# Designing a minibinder for an AsnC family regulator

An exposed protein strand poses a chemical problem: a partner that covers it displaces water from its polar backbone and must offer something in return. At this site, on an AsnC family transcriptional regulator from Flavobacteriaceae, such a strand lies beside a helix bearing both oily and charged side chains. Our 64-residue minibinder has to accommodate both.

Every structure and binding verdict here comes from computation rather than experiment.

Target sequence: MKLDETDMKLINMLQEDCKQPIKNLAAKLNLSIAPVHERIKKIEKAGLIKRYVAIVDLDLINKPLINYCNVTIVKHNKELFKEFELQVKEMDEVLECYTVSGNYDYLLKVVSSSMRDYQDFVLNKLSSLEMISNINSQFVLKHVKFTTSIKV

Starting binder: MTPSQQAHAERLVELSTRLYELRVEALEKSGKLHEFSINYRKEDGMFVADLDEIEAFIKKLEAQ

In silico complex, binder last:
């Protein structure tokens, strides 16, 4: 499937607000509603939009504390990496987990309601994972920028 | 957890809470950020942090 300039504009607009009325999208593109609807269906069918999600305000749900945890695995062993990854996938506190280069093996984004909740997560939940040798925690002090939008 | 591990966890919560508050305050007041992260290592099956290191850093921030 080949994207034209109108498709690219539409993808950019959907990344900013996917719930805006189709008539608003159509007006901005100088099109009627039907061709915009057809283009959105085509874009979705091609798999260019993985999913639509709501982004929650963490402060309003009382989960304001974000930590980035650097994790080292005791040995560079594929079975240990896979076991760690399977366990972390089940942890609701962990929003992101990446294999990283450098002095650590994984980077985790962890969300907590309080410092007590965070320290309990490290000391109890992460401690139960036998393959972890070291953890380094960085606290997010200020939210400067967050976006899921990437200009196409 | 042993009583010693529970005491460590409670002290860690106290110190890390204070550190977080001081770091946020310093950023808001002066825009300055002192680099600090908490390192944990396993001792007797549980992660522990260097509480003296955290406390020393807190005293450093309070002196500003």
């Amino acid at each position: 499937m080949k994207l034209d300039e109108t498709d690219m504009k539409l993808i950019n607009m959907l990344q900013e607000d996917c719930k805006q009325p189709i008539k608003n999208l159509a007006a901005k593109l100088n099109l009627s509603i039907a061709p915009v609807h057809e283009r959105i269906k085509k874009i979705e069918k091609a798999g260019l939009i993985k999913r639509y999600v709501a982004i929650v305000d963490l402060d309003l749900i009382n989960k304001p504390l974000i930590n980035y945890c650097n994790v080292t695995i005791v040995k560079h062993n594929k079975e240990l990496f896979k076991e760690f990854e399977l366990q972390v996938k089940e942890m609701d506190e962990v929003l992101e987990c990446y294999t990283v280069s450098g002095n650590y093996d994984y980077l985790l984004k962890v969300v907590s309601s309080s410092m007590r909740d965070y320290q309990d997560f490290v000391l109890n939940k992460l401690s139960s994972l036998e393959m972890i040798s070291n953890i380094n925690s960085q606290f997010v002090l200020k939210h400067v920028k967050f976006t899921t939008s990437i200009k196409v | 957890m042993t009583p010693s591990q529970q005491a460590h966890a409670e002290r860690l919560v106290e110190l890390s809470t204070r550190l977080y508050e001081l770091r946020v305050e310093a950023l808001e007041k002066s825009g300055k950020l002192h680099e600090f992260s908490i390192n944990y290592r396993k001792e007797d099956g549980m992660f522990v942090a260097d509480l003296d290191e955290i406390e020393a850093f807190i005293k450093k921030l309070e002196a500003q």

Each candidate makes one or more swaps in the template, the best design so far. Swaps are always in the binder, and the residues they contact are the target's unless stated otherwise.

## 1. L12N/L27N/F47Y

On the binder's first helix, L12 rests against Q119 and L123, and L27 against K142. F47, on its second strand, covers L126, S127 and I132 through I135.

With L12N/L27N/F47Y, the binder is expected to bind far less tightly. No reliable pose emerges. All three swaps add polarity at packing positions, a plausible cause, though none can be singled out.

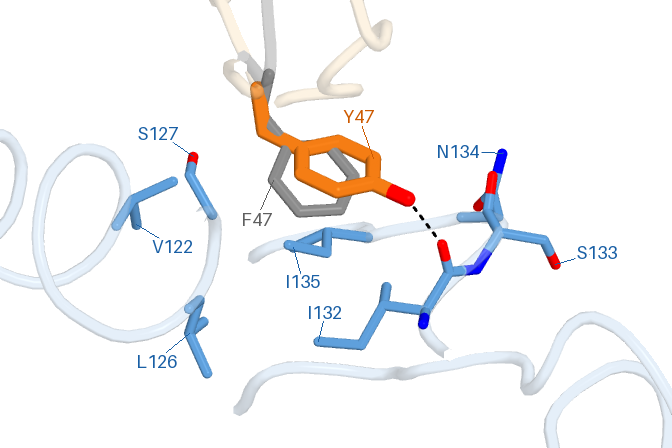
F47Y near target L126, S127, I132 and I135, with the old side chain gray, the new one orange and target residues blue. Only one of the repeated predictions is pictured each time, with dashes for its possible hydrogen bonds; a bond that most other predictions lack is treated as absent in the text.

## 2. K42F

K42, on the binder's first strand, touches S127 and hydrogen-bonds to the backbone of S127 and L129.

K42F is predicted to reduce affinity. The ring still touches S127, but the hydrogen bonds vanish, and binder F47 loses N134. Phenylalanine has no side-chain donor for backbone carbonyls, which probably explains the cost.

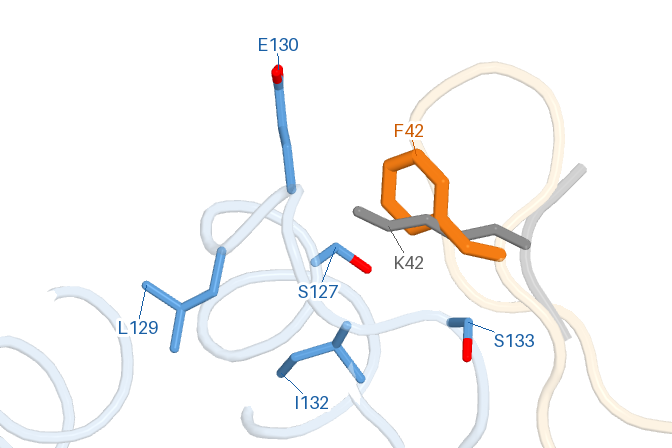
K42F beside target S127, L129 and E130.

## 3. R23L

R23, on the first helix, leans against L141.

The candidate carrying R23L is a tighter predicted binder than the template, and replaces it. L23 touches the same residue. Leucine likely suits this oily neighbor better than a flexible, charged arginine does.

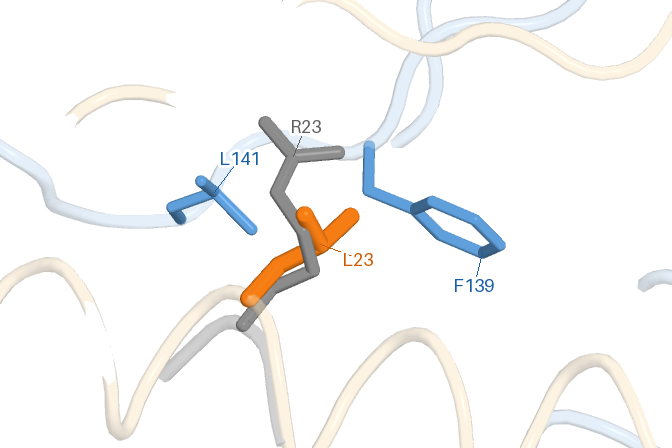
R23L with target F139 and L141.

## 4. T17I/Y20M

Further back along that helix, T17 touches M115, while Y20 nestles among L65, M115, F139 and L141.

When T17I/Y20M is modeled, the complex is greatly destabilized, with no dependable pose. Losing a broad, rigid ring from this hydrophobic cluster is a reasonable suspect, but isoleucine's extra bulk could also contribute.

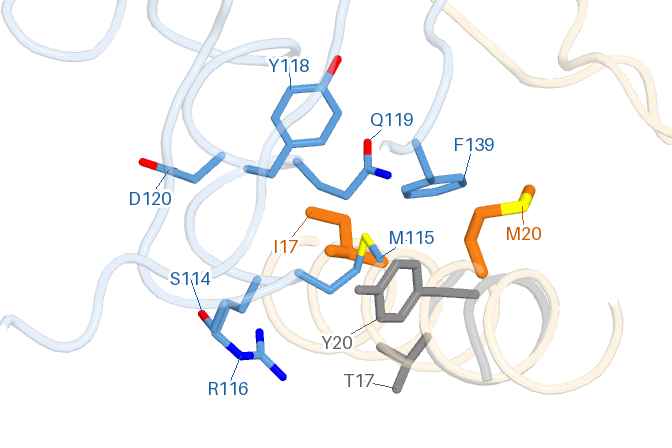
T17I/Y20M laid onto the earlier design's pose, near target M115, Y118 and F139.

## 5. K42R

The template still has K42, bonded to the backbone of S127 and L129.

Next to the template, K42R is predicted to bind better, and it is kept. Arginine preserves those bonds, adds one to the I132 backbone, and pairs its own backbone with S133. Its branched array of donors seems well matched to this loop, even though binder F47 sheds some packing.

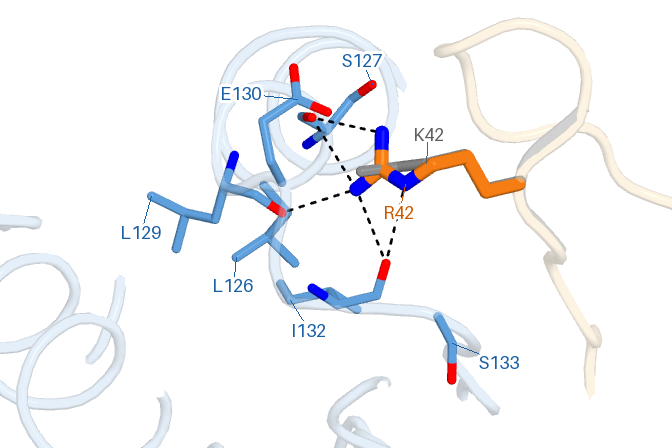
K42R with target S127, L129, I132 and S133.

## 6. M1R/H34Y/S37T

These positions lie in binder loops. M1 grazes N124, H34 has no lasting contact, and S37 hydrogen-bonds to N136.

With M1R/H34Y/S37T, tighter binding is expected, so all three carry forward. T37 keeps the hydrogen bond and also touches Q138, R1 only brushes L123 and N124, and Y34 makes no lasting contact either. Threonine's extra methyl may help, but its share is unknown.

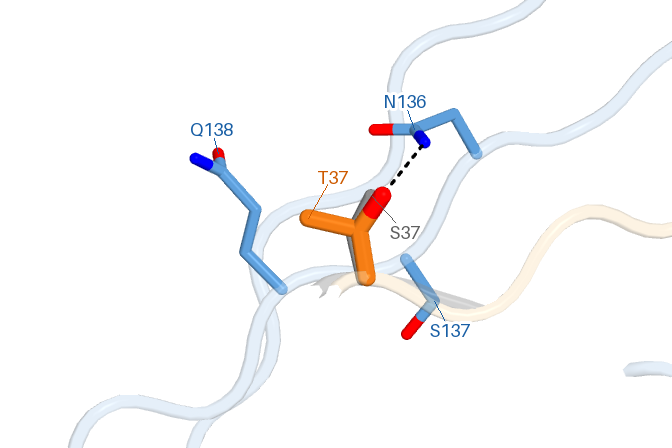
S37T beside target N136, S137 and Q138.

## 7. N39D

N39, on the first strand, hydrogen-bonds to N136.

N39D is computed to be roughly neutral for affinity, and the template stays. Aspartate also bonds to N136, so the added charge apparently matters little.

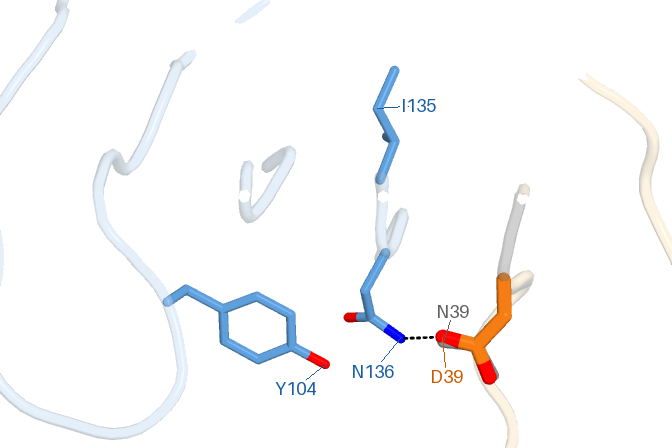
N39D near target Y104, I135 and N136.

## 8. L23N/N39R/R41E

L23 packs against L141, N39 bonds to N136, and R41, also on the first strand, skims S133 and N134.

This candidate is a looser predicted binder than the template and is dropped. N23 still meets L141, but R39 and E41 merely graze the target's strand. Binder F36 picks up F139 as binder L19 loses it. Placing an amide against L141 may hurt, as may the changes along the strand.

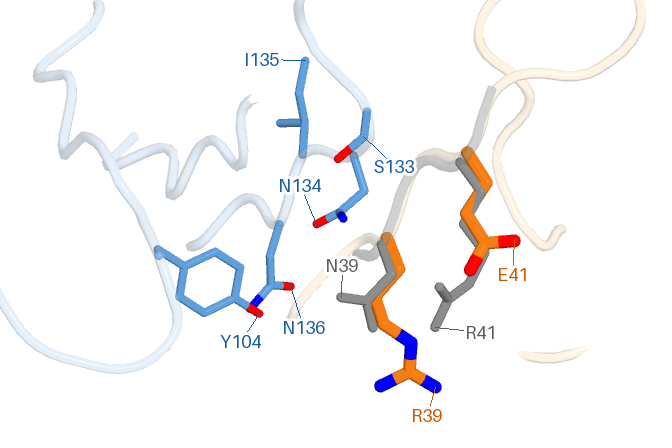
N39R/R41E alongside target S133 through N136.

## 9. L19A/F47L

L19, on the first helix, touches F139. F47 currently contacts S127, I132, S133 and I135.

When L19A/F47L is modeled, the complex is stabilized, making this the new template. A19 has no steady contact, while L47 sits against L126, S127, I132 and I135 and bonds to S127 through its backbone. Elsewhere, binder R1 gains a salt bridge to D120, T37 shifts its packing from Q138 to N136 and S137, and T17 leaves M115. Smaller side chains may let the binder settle differently, though neither swap is tested alone.

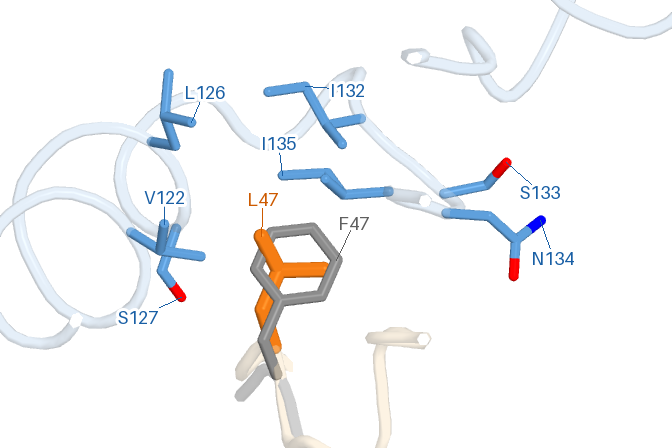
F47L among target L126, S127, I132 and I135.

## 10. L47I

L47 occupies the patch formed by L126, S127, I132 and I135.

Compared with the template, L47I is predicted to bind about equally well, so leucine stays. Isoleucine retains only the packing and backbone bond with S127. The contacts don't explain why that loss costs so little.

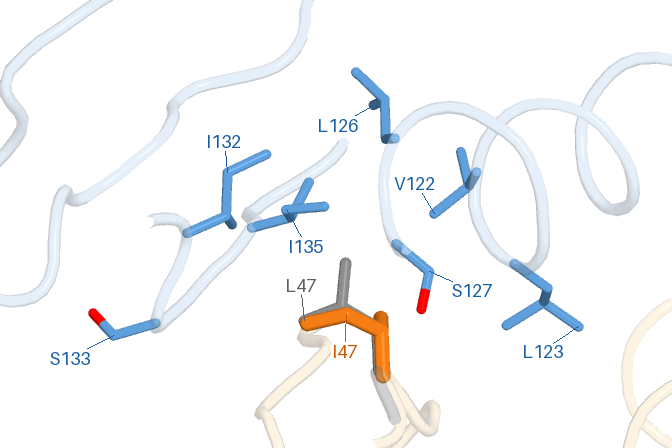
L47I near target L126, S127, I132 and I135.

## 11. S4A

S4, early in the first helix, has no sustained contact with the target.

With S4A, the binder is expected to bind about as tightly, and the swap is not kept. Alanine makes no steady contact either, which probably explains the indifference.

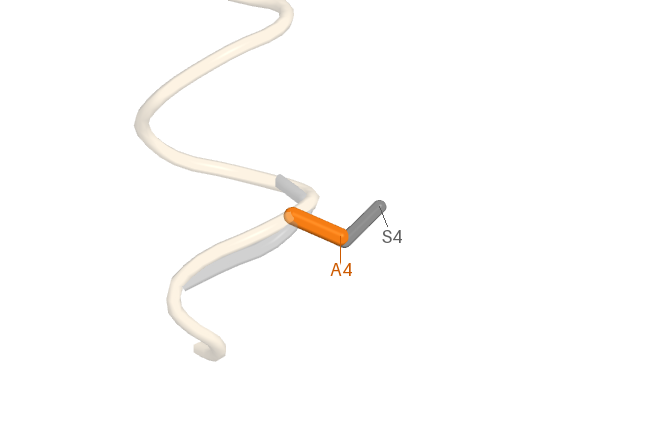
S4A, with no target residue close enough to draw.

## 12. N39Q

The template's N39 still hydrogen-bonds to N136.

N39Q leaves predicted affinity essentially unchanged, and asparagine remains. The longer amide rests against N136 without the hydrogen bond, suggesting that this bond is dispensable.

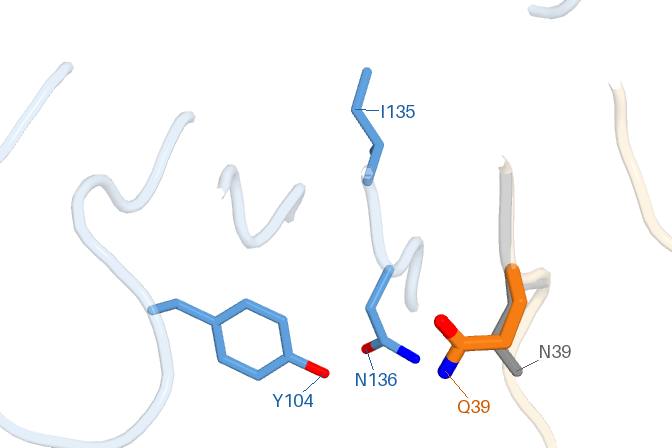
N39Q near target Y104, I135 and N136.

## 13. A9R

A9, on the first helix, only just reaches L123.

The A9R candidate is predicted to be about as tight a binder as the template, which stands. Arginine packs against L123 and forms a salt bridge with D120, but also approaches the positive R116. Attraction and repulsion may cancel.

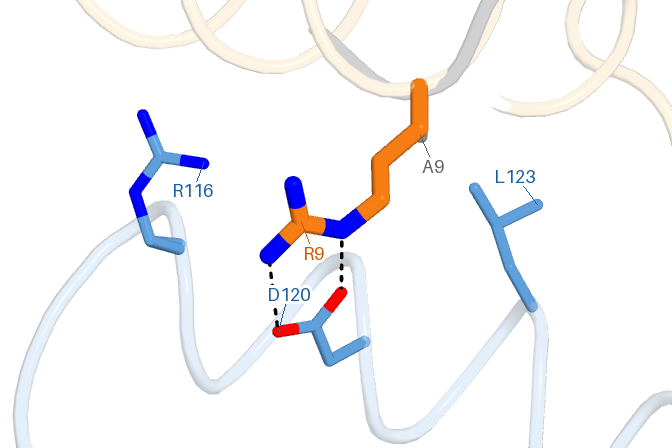
A9R with target R116, D120 and L123.

## 14. V13E/R42Y/L47Q

V13, on the first helix, contacts R116 and Q119. R42 touches E130 and bonds to the backbone of S127, L129, I132 and S133. L47 lies against L126, S127, I132 and I135.

When V13E/R42Y/L47Q is modeled, the complex is destabilized, and the candidate is discarded. E13 keeps only R116. Y42 pairs with S133 but lacks arginine's side-chain bonds, and Q47 bonds to the I132 backbone while losing L126. Binder E10 also loses its salt bridge to R116, and binder Y40 its contact with L123. The cost could come from any of these.

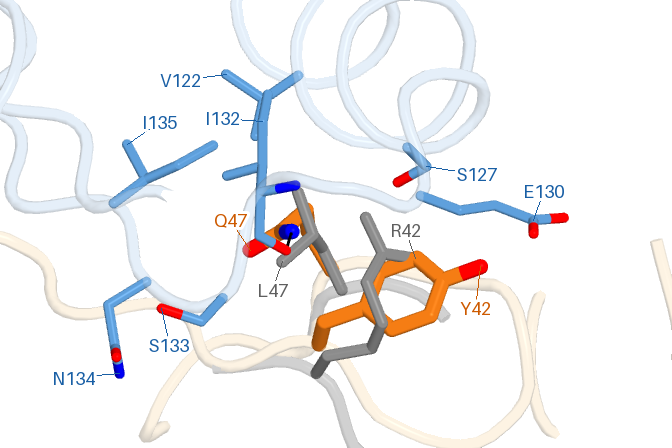
R42Y/L47Q near target S127, E130, I132, S133 and I135.

## 15. Y40P

Y40, on the first strand, packs against V122, L123 and I135, hydrogen-bonds to Q119, and pairs its backbone with I135.

Next to the template, Y40P is predicted to bind far worse and is not kept. Only the I135 packing and backbone bond survive, and new contacts from binder T17, T37 and R41 fail to compensate. Proline cannot reach the target's helix and has no backbone NH, so it probably harms both packing and strand pairing.

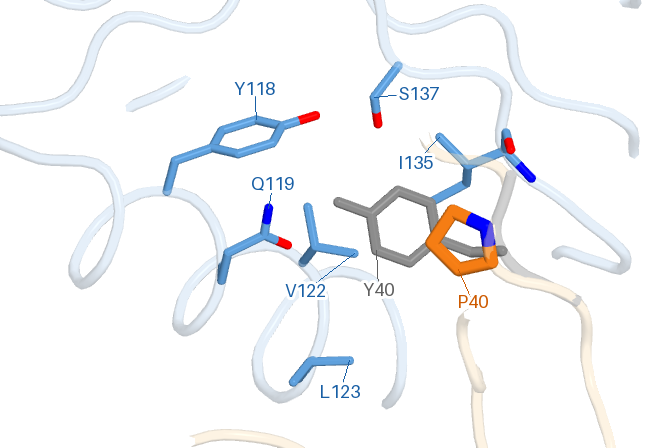
Y40P with target Q119, V122, L123 and I135.

## 16. L27A/R42V

L27 rests on K142, and R42 bonds to the backbone of S127, L129, I132 and S133.

With L27A/R42V, weaker binding is expected, so the template holds. A27 just brushes L141 and V42 only packs against S133, while binder T37 regains Q138. The missing hydrogen bonds echo K42F, though shortening L27 may also contribute.

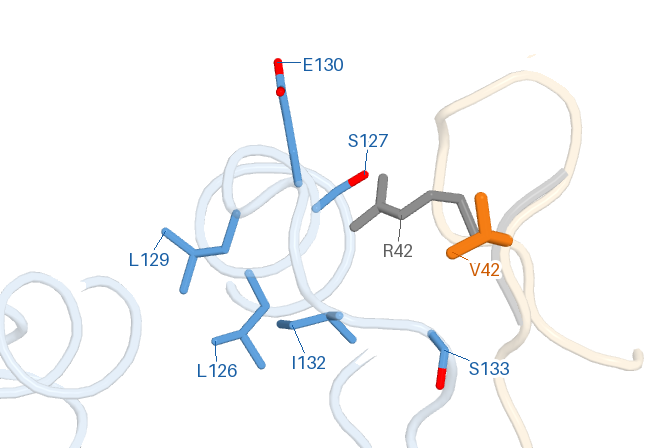
R42V near target S127, L129, I132 and S133.

## What this target wants

The best design is candidate 9, which has accumulated M1R/L19A/R23L/H34Y/S37T/K42R/F47L. It has a confidently modeled interface and is predicted to bind far better than the starting design.

Final binder: RTPSQQAHAERLVELSTRAYELLVEALEKSGKLYEFTINYRREDGMLVADLDEIEAFIKKLEAQ

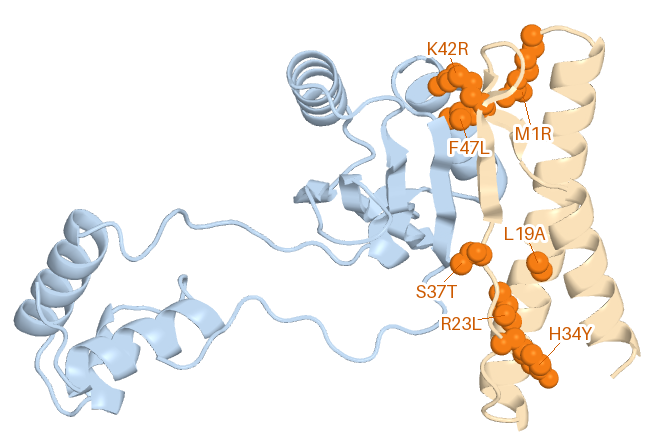
The final complex, with the target pale blue, the binder pale orange and side chains that differ from the start as orange spheres.

The predictions favor a binder strand that pairs with the target's, through the backbones of binder I38, Y40 and R42. Tyrosine at 40 bridges the target's strand and helix. At 42, a long hydrogen-bond donor suits the backbone of S127, L129 and I132, with arginine preferred to lysine.

They also favor hydrophobic packing on either side: leucine at 23 against L141, and leucine or isoleucine at 47. Binder L12, V13, Y20 and L27 look worth preserving, though they were changed only in combinations. Binder R1 and E10 supply salt bridges to D120 and R116, of uncertain individual value.

The models tolerate the single swaps tried at 4, 9 and 39. They argue against proline at 40, against giving up the donors at 42 and, more tentatively, against polar replacements at the oily packing positions.